# Side-chain replacements in an antibody Fv against a PepSY domain-containing protein

Target, a PepSY domain-containing protein from *Nitratireductor*: MLRKAFSTSHLALLAMALPAIAQSTDPAWLDQVAQEIAAAEQCEVGYFIKVREYELGGRRVYEARVQCVDGRQFDASRAEPDPTFSFAACEVRVC

Starting Fv, with heavy (HC) and light (LC) chains each numbered sequentially: VH: DVQLQESGPGLVKPSQSLSLTCSVTGYSITRPGYWNWIRQFPGNKLEWMGYITNVGLTVYNPSLKNRVSITRDTSKNQFFLKLNSVTAEDTARYYCTRLYIGFAYWGQGTLVTVSA VL: DIVMTQSQKFMSTSVGDRVSITCKASQNVDEGLAWYQQKPGQSPKLLIYSITERYTGVPDRFTGSGSGTDFTLTINNMKSEDLADYFCQQSDQTPLTFGAGTKLELK

Co-folded model of the target and the binder:
Amino acid sequence: MLRKAFSTSHLALLAMALPAIAQSTDPAWLDQVAQEIAAAEQCEVGYFIKVREYELGGRRVYEARVQCVDGRQFDASRAEPDPTFSFAACEVRVC
Amino acid sequence: DVQLQESGPGLVKPSQSLSLTCSVTGYSITRPGYWNWIRQFPGNKLEWMGYITNVGLTVYNPSLKNRVSITRDTSKNQFFLKLNSVTAEDTARYYCTRLYIGFAYWGQGTLVTVSA
Amino acid sequence: DIVMTQSQKFMSTSVGDRVSITCKASQNVDEGLAWYQQKPGQSPKLLIYSITERYTGVPDRFTGSGSGTDFTLTINNMKSEDLADYFCQQSDQTPLTFGAGTKLELK
């Protein structure tokens, strides 16, 4: 008679409700920047001052300058095949 | 797809307050991006009025700071403009916009006329 | 406040022309410079961000250039659909500010 029916399956289903997508024409790699800089630097992204994407030597390069809501700014960079961004703090107007 | 839509009264009497709502669909106003009010006067001049950040902090244009307030309701995914003590010089088309990589998403704008 | 100056309010042009619209900032705005197109009865549309980067769907005949305080939007091979008002805008410092606009007109 053990109905584990309450299995916590509901919790898993709720977690999977996360696929609500941000439908926009913004470059999708900016979401990756926002997630990674929050973890690495505790920066909540507000907006981007620079967003640049180009090829160098056959590899895709991504560059951004991030404005955090707390006032800090960072340069973010990634070149494929690297899977993640590197962040360098910058002083206002020095980057 | 991110969409913004302004709503509110189109006619306001002098000395009263102007109140506008921006309804946002397709993107949470708590995710990255600053939420702005920008107005356009007759003659096409654009003036940034202020923003509320994705975490609820506000910055106002100093020329308006005693008259303007911007608030939000995250449960409705809306943000609001209140402009006090209006005069005929506040007659403009009012836009809500998102700042992220520039102002890529604008509402269609709502005309507000201040007239007796 | 950073003043954005577009010295020409009107520019007469013809289809097929190369048109350059200038914008000068009163202070260095670094890379926080954008250009917008606005047609009658429409909201502004983002054309260029970060001085040189075309927003999604913007034709490659639009190019941005400049640095620091002096910026140019160039339209190569002008088309009739490009007749509009053009605004520069800086996001380096609050208050965020726009140029007064440049209207392209047919000769």

All structures and binding outcomes described here were computed rather than measured.

## CDR-H1, CDR-L2 and CDR-H3

Trial 1 put aspartate in place of both HC Gly33, whose backbone hydrogen-bonded to target Gly46, and LC Tyr55, which hydrogen-bonded to target Thr25 and Asp26. Together, these replacements were predicted to impair binding severely. Those bonds disappeared and the Fv shifted, perhaps partly because target Asp26 repelled a nearby carboxylate.

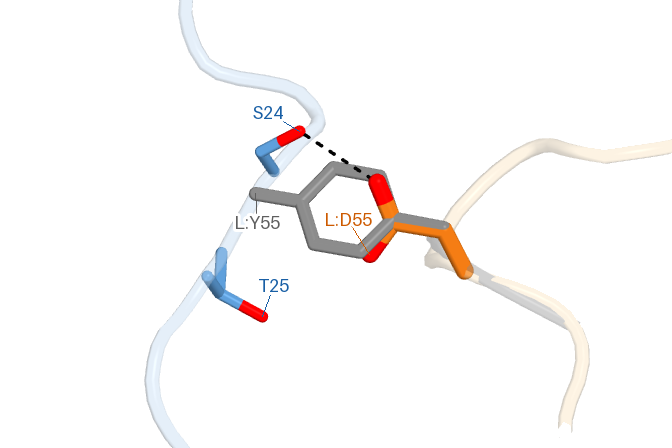
Aspartate (orange) in place of LC Tyr55 (gray, overlaid on the new pose) is shown with target Ser24 and Thr25 (blue). Each close-up shows one of several predicted models, with close polar atoms joined by dashes; the discussion ignores those that don't recur across predictions.

Trial 2 put lysine in place of LC Ser50, which hydrogen-bonded to target Arg52 and the backbone of Ile49 and Val51. The predicted effect was much weaker binding. No reliable complex emerged, but a long cation plausibly fitted poorly beside target Lys50 and Arg52.

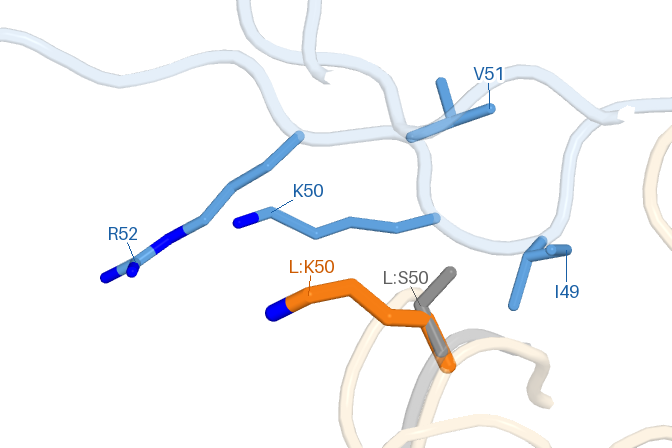
Lysine in place of LC Ser50 is shown with target Ile49 through Arg52.

Trial 3 put leucine in place of HC Ile101, which rested against target Phe48 and Val51. Binding was expected to stay flat, and the parent sequence was retained. Leucine met target Pro27, Leu30 and Val51, apparently an even exchange of hydrophobic contacts.

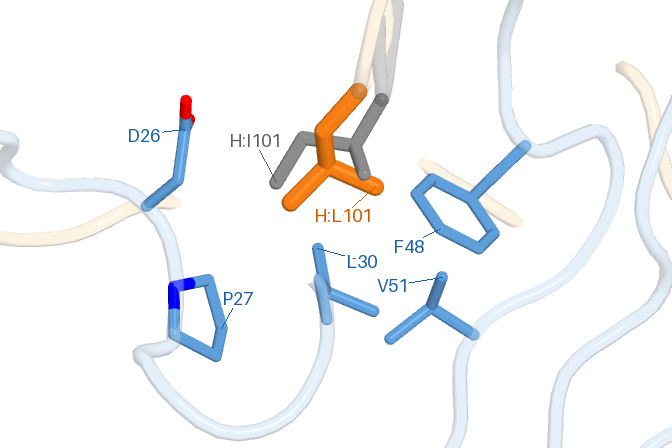
Leucine in place of HC Ile101 is shown with target Pro27, Leu30, Phe48 and Val51.

## The flanks of the interface

Trial 4 put lysine in place of LC Asp30 and tyrosine in place of LC Asp92; the aspartates had formed salt bridges with target Arg65 and Arg93, respectively. The pair made a tighter predicted binder, which became the parent sequence. Both new residues only grazed the target, although HC Ile101 gained contact with target Pro27, and LC Ser50 with target Lys50. The contacts did not clearly explain the gain.

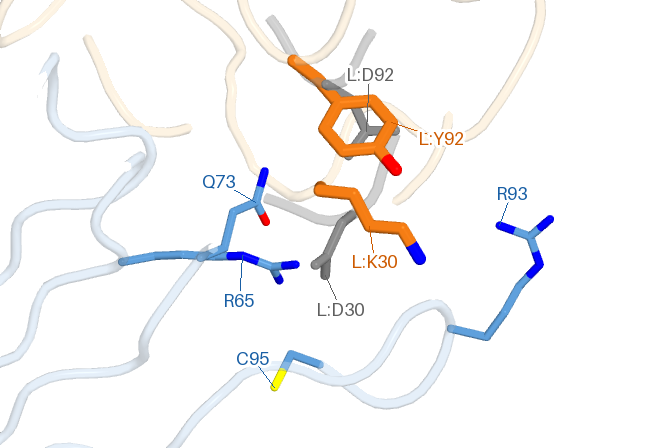
Lysine and tyrosine in place of LC Asp30 and Asp92 are shown with target Arg65, Gln73, Arg93 and Cys95.

Trial 5 put isoleucine in place of HC Thr53, which grazed target Val69, and tryptophan in place of LC Tyr49, which lay against target Val51. Together they greatly impaired modelled binding. Both packed against those same partners, but the Fv shifted and lost hydrogen bonds to the backbone of target Val45 and Gly46, possibly because of the added bulk.

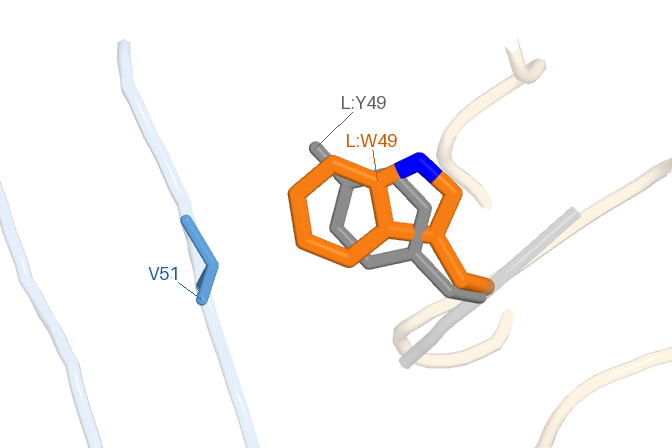
Tryptophan in place of LC Tyr49 is shown with target Val51.

Trial 6 put tyrosine in place of both HC Leu57, which brushed target Val69, and LC Thr56, which contacted target Ser24. Predicted binding became neither stronger nor weaker. LC Tyr56 settled against target Thr25 while HC Tyr57 remained marginal, suggesting that rings added little at these edges.

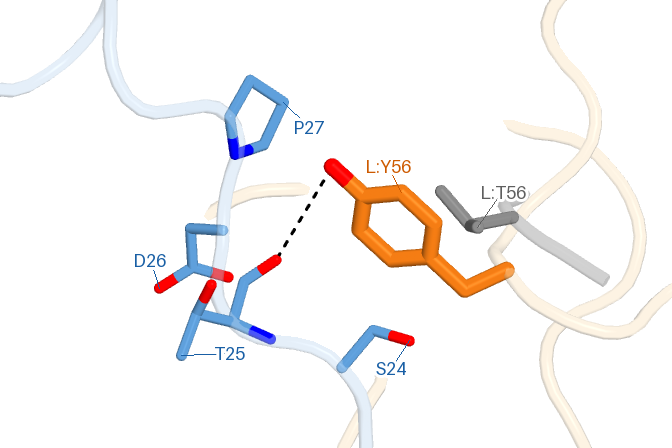
Tyrosine in place of LC Thr56 is shown with target Ser24 through Pro27.

## Around target Val45, Gly46 and Val69

Trial 7 put tyrosine in place of HC Gly33, the backbone partner of target Gly46, and threonine in place of HC Tyr105, which contacted target Gln23 and Ser24. Computed binding went down. HC Tyr33 kept the backbone bond and reached target Phe48, whereas HC Thr105 made no lasting contact. Crowding at the former or lost contact at the latter could have been responsible.

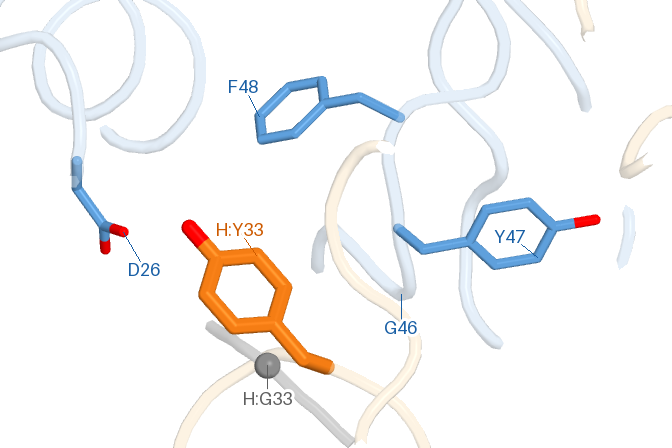
Tyrosine in place of HC Gly33 is shown with target Asp26, Gly46, Tyr47 and Phe48.

Trial 8 put tyrosine in place of HC Pro32, which lightly touched target Val45 and Gly46. The Fv was predicted to bind more loosely than the parent sequence. Tyrosine hydrogen-bonded to target Asp31 and packed against Ala34, Val45 and Phe48, but CDR-H3 lost contacts with target Ser24 and Pro27. Accommodating the ring may have disturbed that neighboring loop.

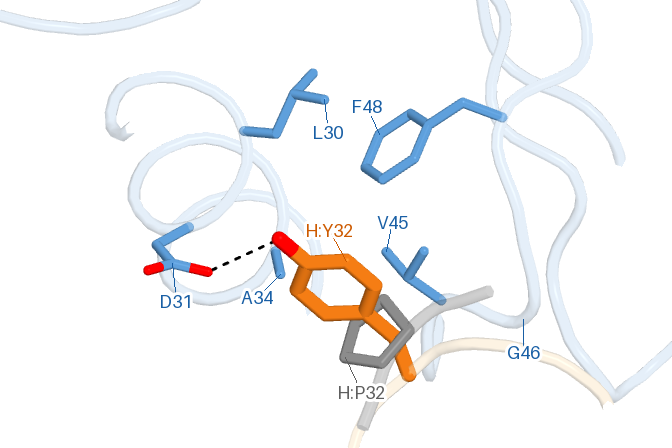
Tyrosine in place of HC Pro32 is shown with target Asp31, Ala34, Val45 and Phe48.

Trial 9 put valine in place of HC Thr53, which grazed target Val69, and aspartate in place of LC Tyr92, which grazed target Tyr47 and Gln73. The combination sharply impaired predicted binding. Valine packed against target Val69, and HC Asn54 lost its bond to the target Val45 backbone, as in trial 5. This cast suspicion on hydrophobic replacements of HC Thr53, although none was tested alone.

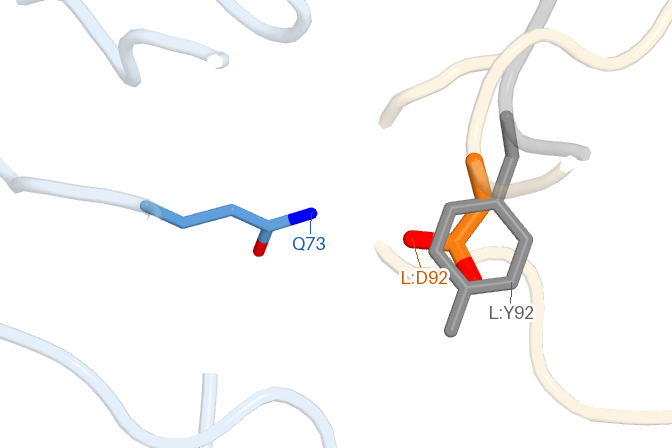
Aspartate in place of LC Tyr92 is shown with target Gln73.

Trial 10 put phenylalanine in place of both HC Pro32, which skimmed target Val45 and Gly46, and LC Tyr49, which contacted target Val51. The expected effect was weaker binding. LC Phe49 preserved its contact, while HC Phe32 met target Ala34 and Val45. HC Ile101 lost target Pro27, as in trial 8, again suggesting a cost for aromatic bulk at HC position 32.

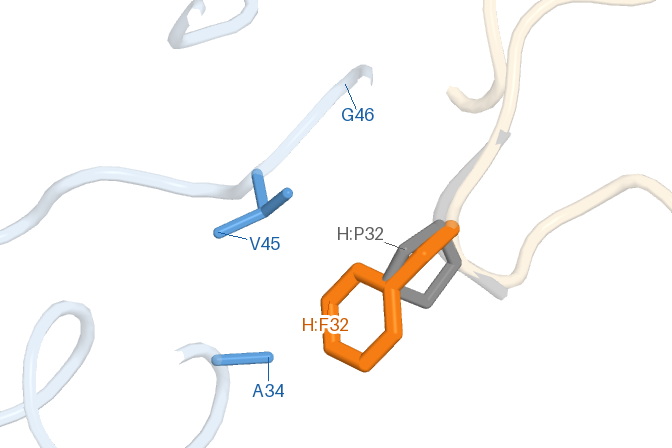
Phenylalanine in place of HC Pro32 is shown with target Ala34, Val45 and Gly46.

## Target Asp26 and the Gly46–Arg52 strand

Trial 11 put aspartate in place of HC Ala104, which had no persistent target contact. Modelled binding stayed about level. The carboxylate lay near target Asp26, but any repulsion was apparently tolerated.

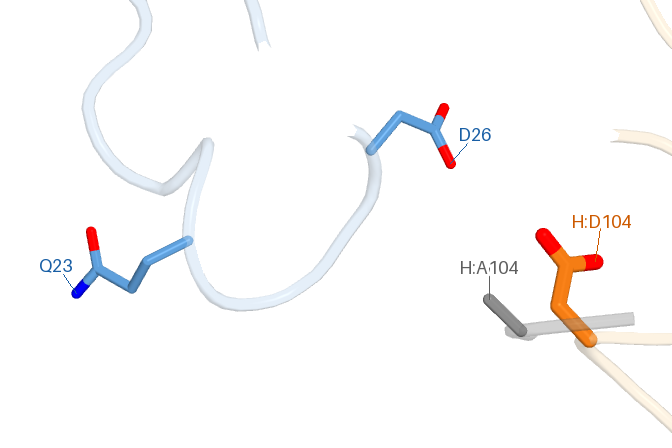
Aspartate in place of HC Ala104 is shown with target Gln23 and Asp26.

Trial 12 put asparagine in place of HC Leu57, which brushed target Val69, and aspartate in place of LC Glu53, which formed a salt bridge with target Arg52. The predicted binder was neither tighter nor looser. Asparagine remained peripheral and the shorter acid lost the bridge, perhaps offset by new hydrogen bonds from HC Tyr105 and LC Tyr55 to target Thr25.

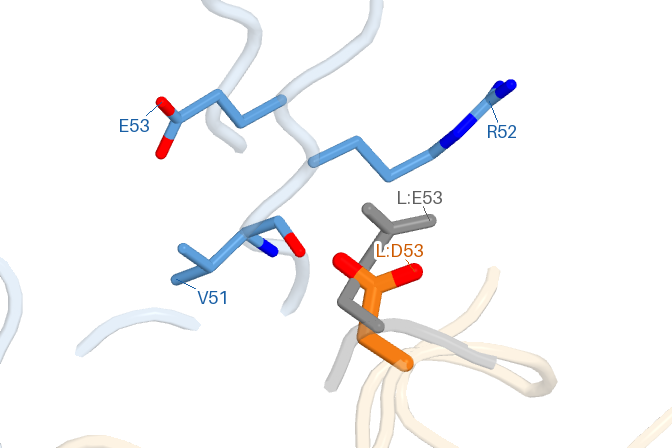
Aspartate in place of LC Glu53 is shown with target Val51, Arg52 and Glu53.

Trial 13 put glutamate in place of HC Pro32, which lightly touched target Val45 and Gly46. This replacement had no appreciable effect on predicted binding. Glutamate also made only glancing contact, and interactions elsewhere were both gained and lost. A flexible side chain may have been easier to accommodate than an aromatic ring.

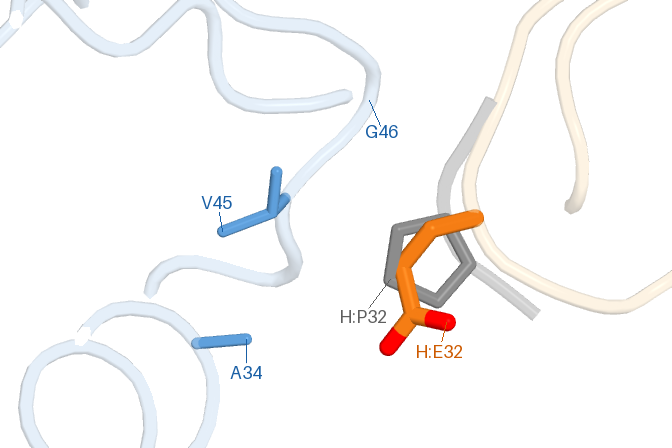
Glutamate in place of HC Pro32 is shown with target Ala34, Val45 and Gly46.

Trial 14 put lysine in place of HC Gly33, which bonded to target Gly46, and glutamate in place of LC Ser50, which contacted target Lys50 and the backbone of Ile49 and Val51. The computed effect was far weaker binding. The complex could not be modelled reliably. Alongside trials 1 and 2, this suggested that neither site readily accepted a larger, charged residue of either sign.

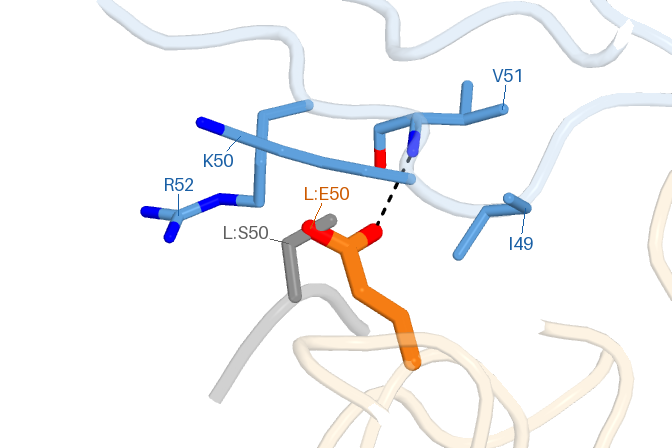
Glutamate in place of LC Ser50 is shown with target Ile49 through Arg52.

## CDR-L1, CDR-L3 and CDR-H1

Trial 15 put asparagine in place of LC Gly32, which grazed target Ile49, and serine in place of LC Gln93, which lacked a stable contact. Predicted binding went up, and both replacements entered the parent sequence. Neither added direct contacts, but LC Glu31 formed salt bridges with target Lys50 and Arg65, as did HC Arg31 with target Asp31. The benefit was probably indirect, with these bridges outweighing hydrogen bonds lost elsewhere.

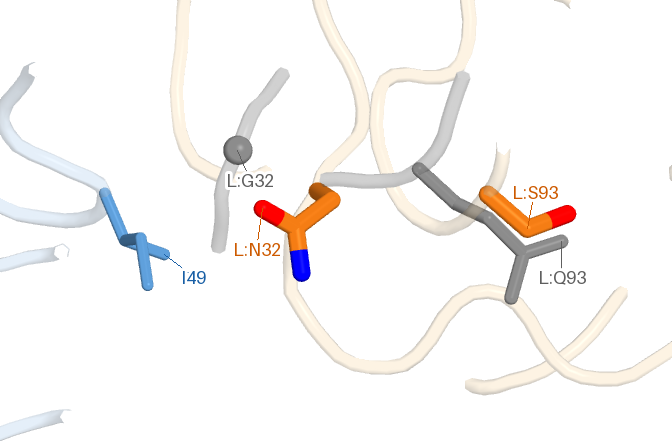
Asparagine and serine in place of LC Gly32 and Gln93 are shown with target Ile49.

Trial 16 put alanine in place of HC Gly33, whose backbone bonded to target Gly46. This made a tighter predicted binder and was carried forward. The bond persisted, and no new contact explained the gain. A methyl group may have restrained the loop without crowding the target.

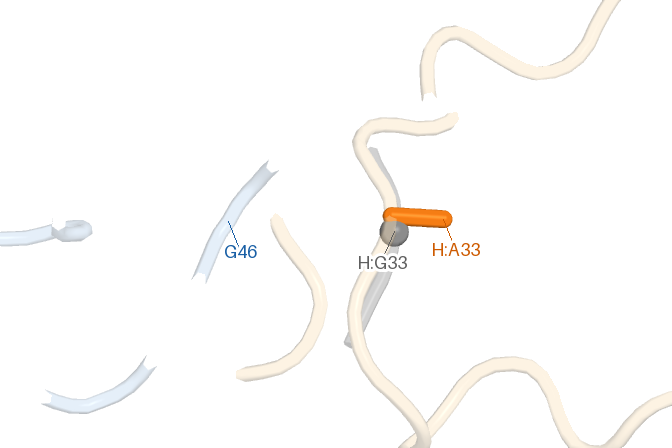
Alanine in place of HC Gly33 is shown with target Gly46.

Trial 17 put glycine in place of LC Asn32 and aspartate in place of LC Tyr92; the outgoing residues had brushed target Ile49 and Val92, respectively. Binding was predicted to stay flat, leaving the parent sequence unchanged. Neither restored residue held a steady contact, suggesting that the asparagine and tyrosine were dispensable in this background.

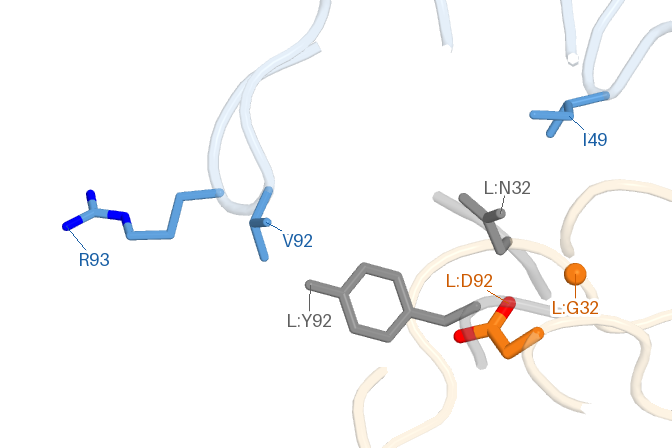
Glycine and aspartate in place of LC Asn32 and Tyr92 are shown with target Ile49, Val92 and Arg93.

## The whole interface

The best design combined HC Ala33 with LC Lys30, Asn32, Tyr92 and Ser93. Its interface was modelled confidently, and it was predicted to bind far better than the starting Fv.

Final sequence: VH: DVQLQESGPGLVKPSQSLSLTCSVTGYSITRPAYWNWIRQFPGNKLEWMGYITNVGLTVYNPSLKNRVSITRDTSKNQFFLKLNSVTAEDTARYYCTRLYIGFAYWGQGTLVTVSA VL: DIVMTQSQKFMSTSVGDRVSITCKASQNVKENLAWYQQKPGQSPKLLIYSITERYTGVPDRFTGSGSGTDFTLTINNMKSEDLADYFCQQSYSTPLTFGAGTKLELK

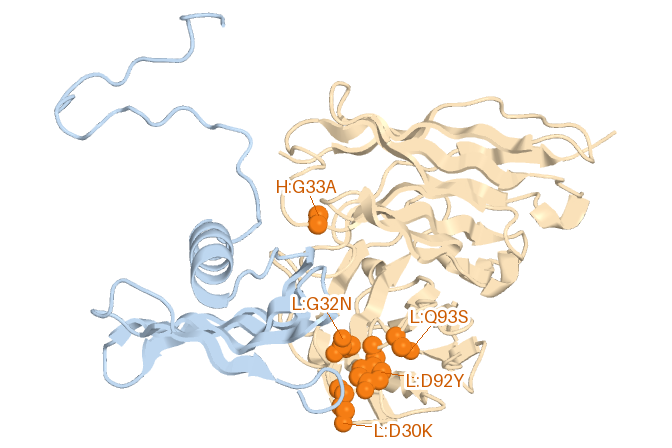
The final complex is shown with the target pale blue, the binder pale orange and the replaced side chains as orange spheres.

The predictions favored a binder that followed the target's Gly46–Arg52 strand closely. HC Ala33 and Tyr100 paired with the backbone of target Gly46 and Phe48, while aromatic and aliphatic side chains at HC Tyr34, Leu99, Tyr100 and Ile101 and LC Tyr49 covered target Leu30, Tyr47, Phe48 and Val51. Complementary charges flanked this core: HC Arg31 and Arg98 met target Asp31 and Asp26, and LC Glu31 and Glu53 met target Lys50, Arg65 and Arg52. Hydrogen bonds joined HC Asn54 to target Glu44 and Val45, and HC Tyr105 and LC Tyr55 to target Thr25.

Small residues were favored against the strand, namely alanine at HC position 33 and serine at LC position 50. The predictions disfavored lysine at LC 50 and aromatic rings at HC 32. On the weaker evidence of paired replacements, they also disfavored bulky or charged residues at HC 33, glutamate at LC 50 and hydrophobic residues at HC 53. Added contacts alone did not reliably improve predicted binding.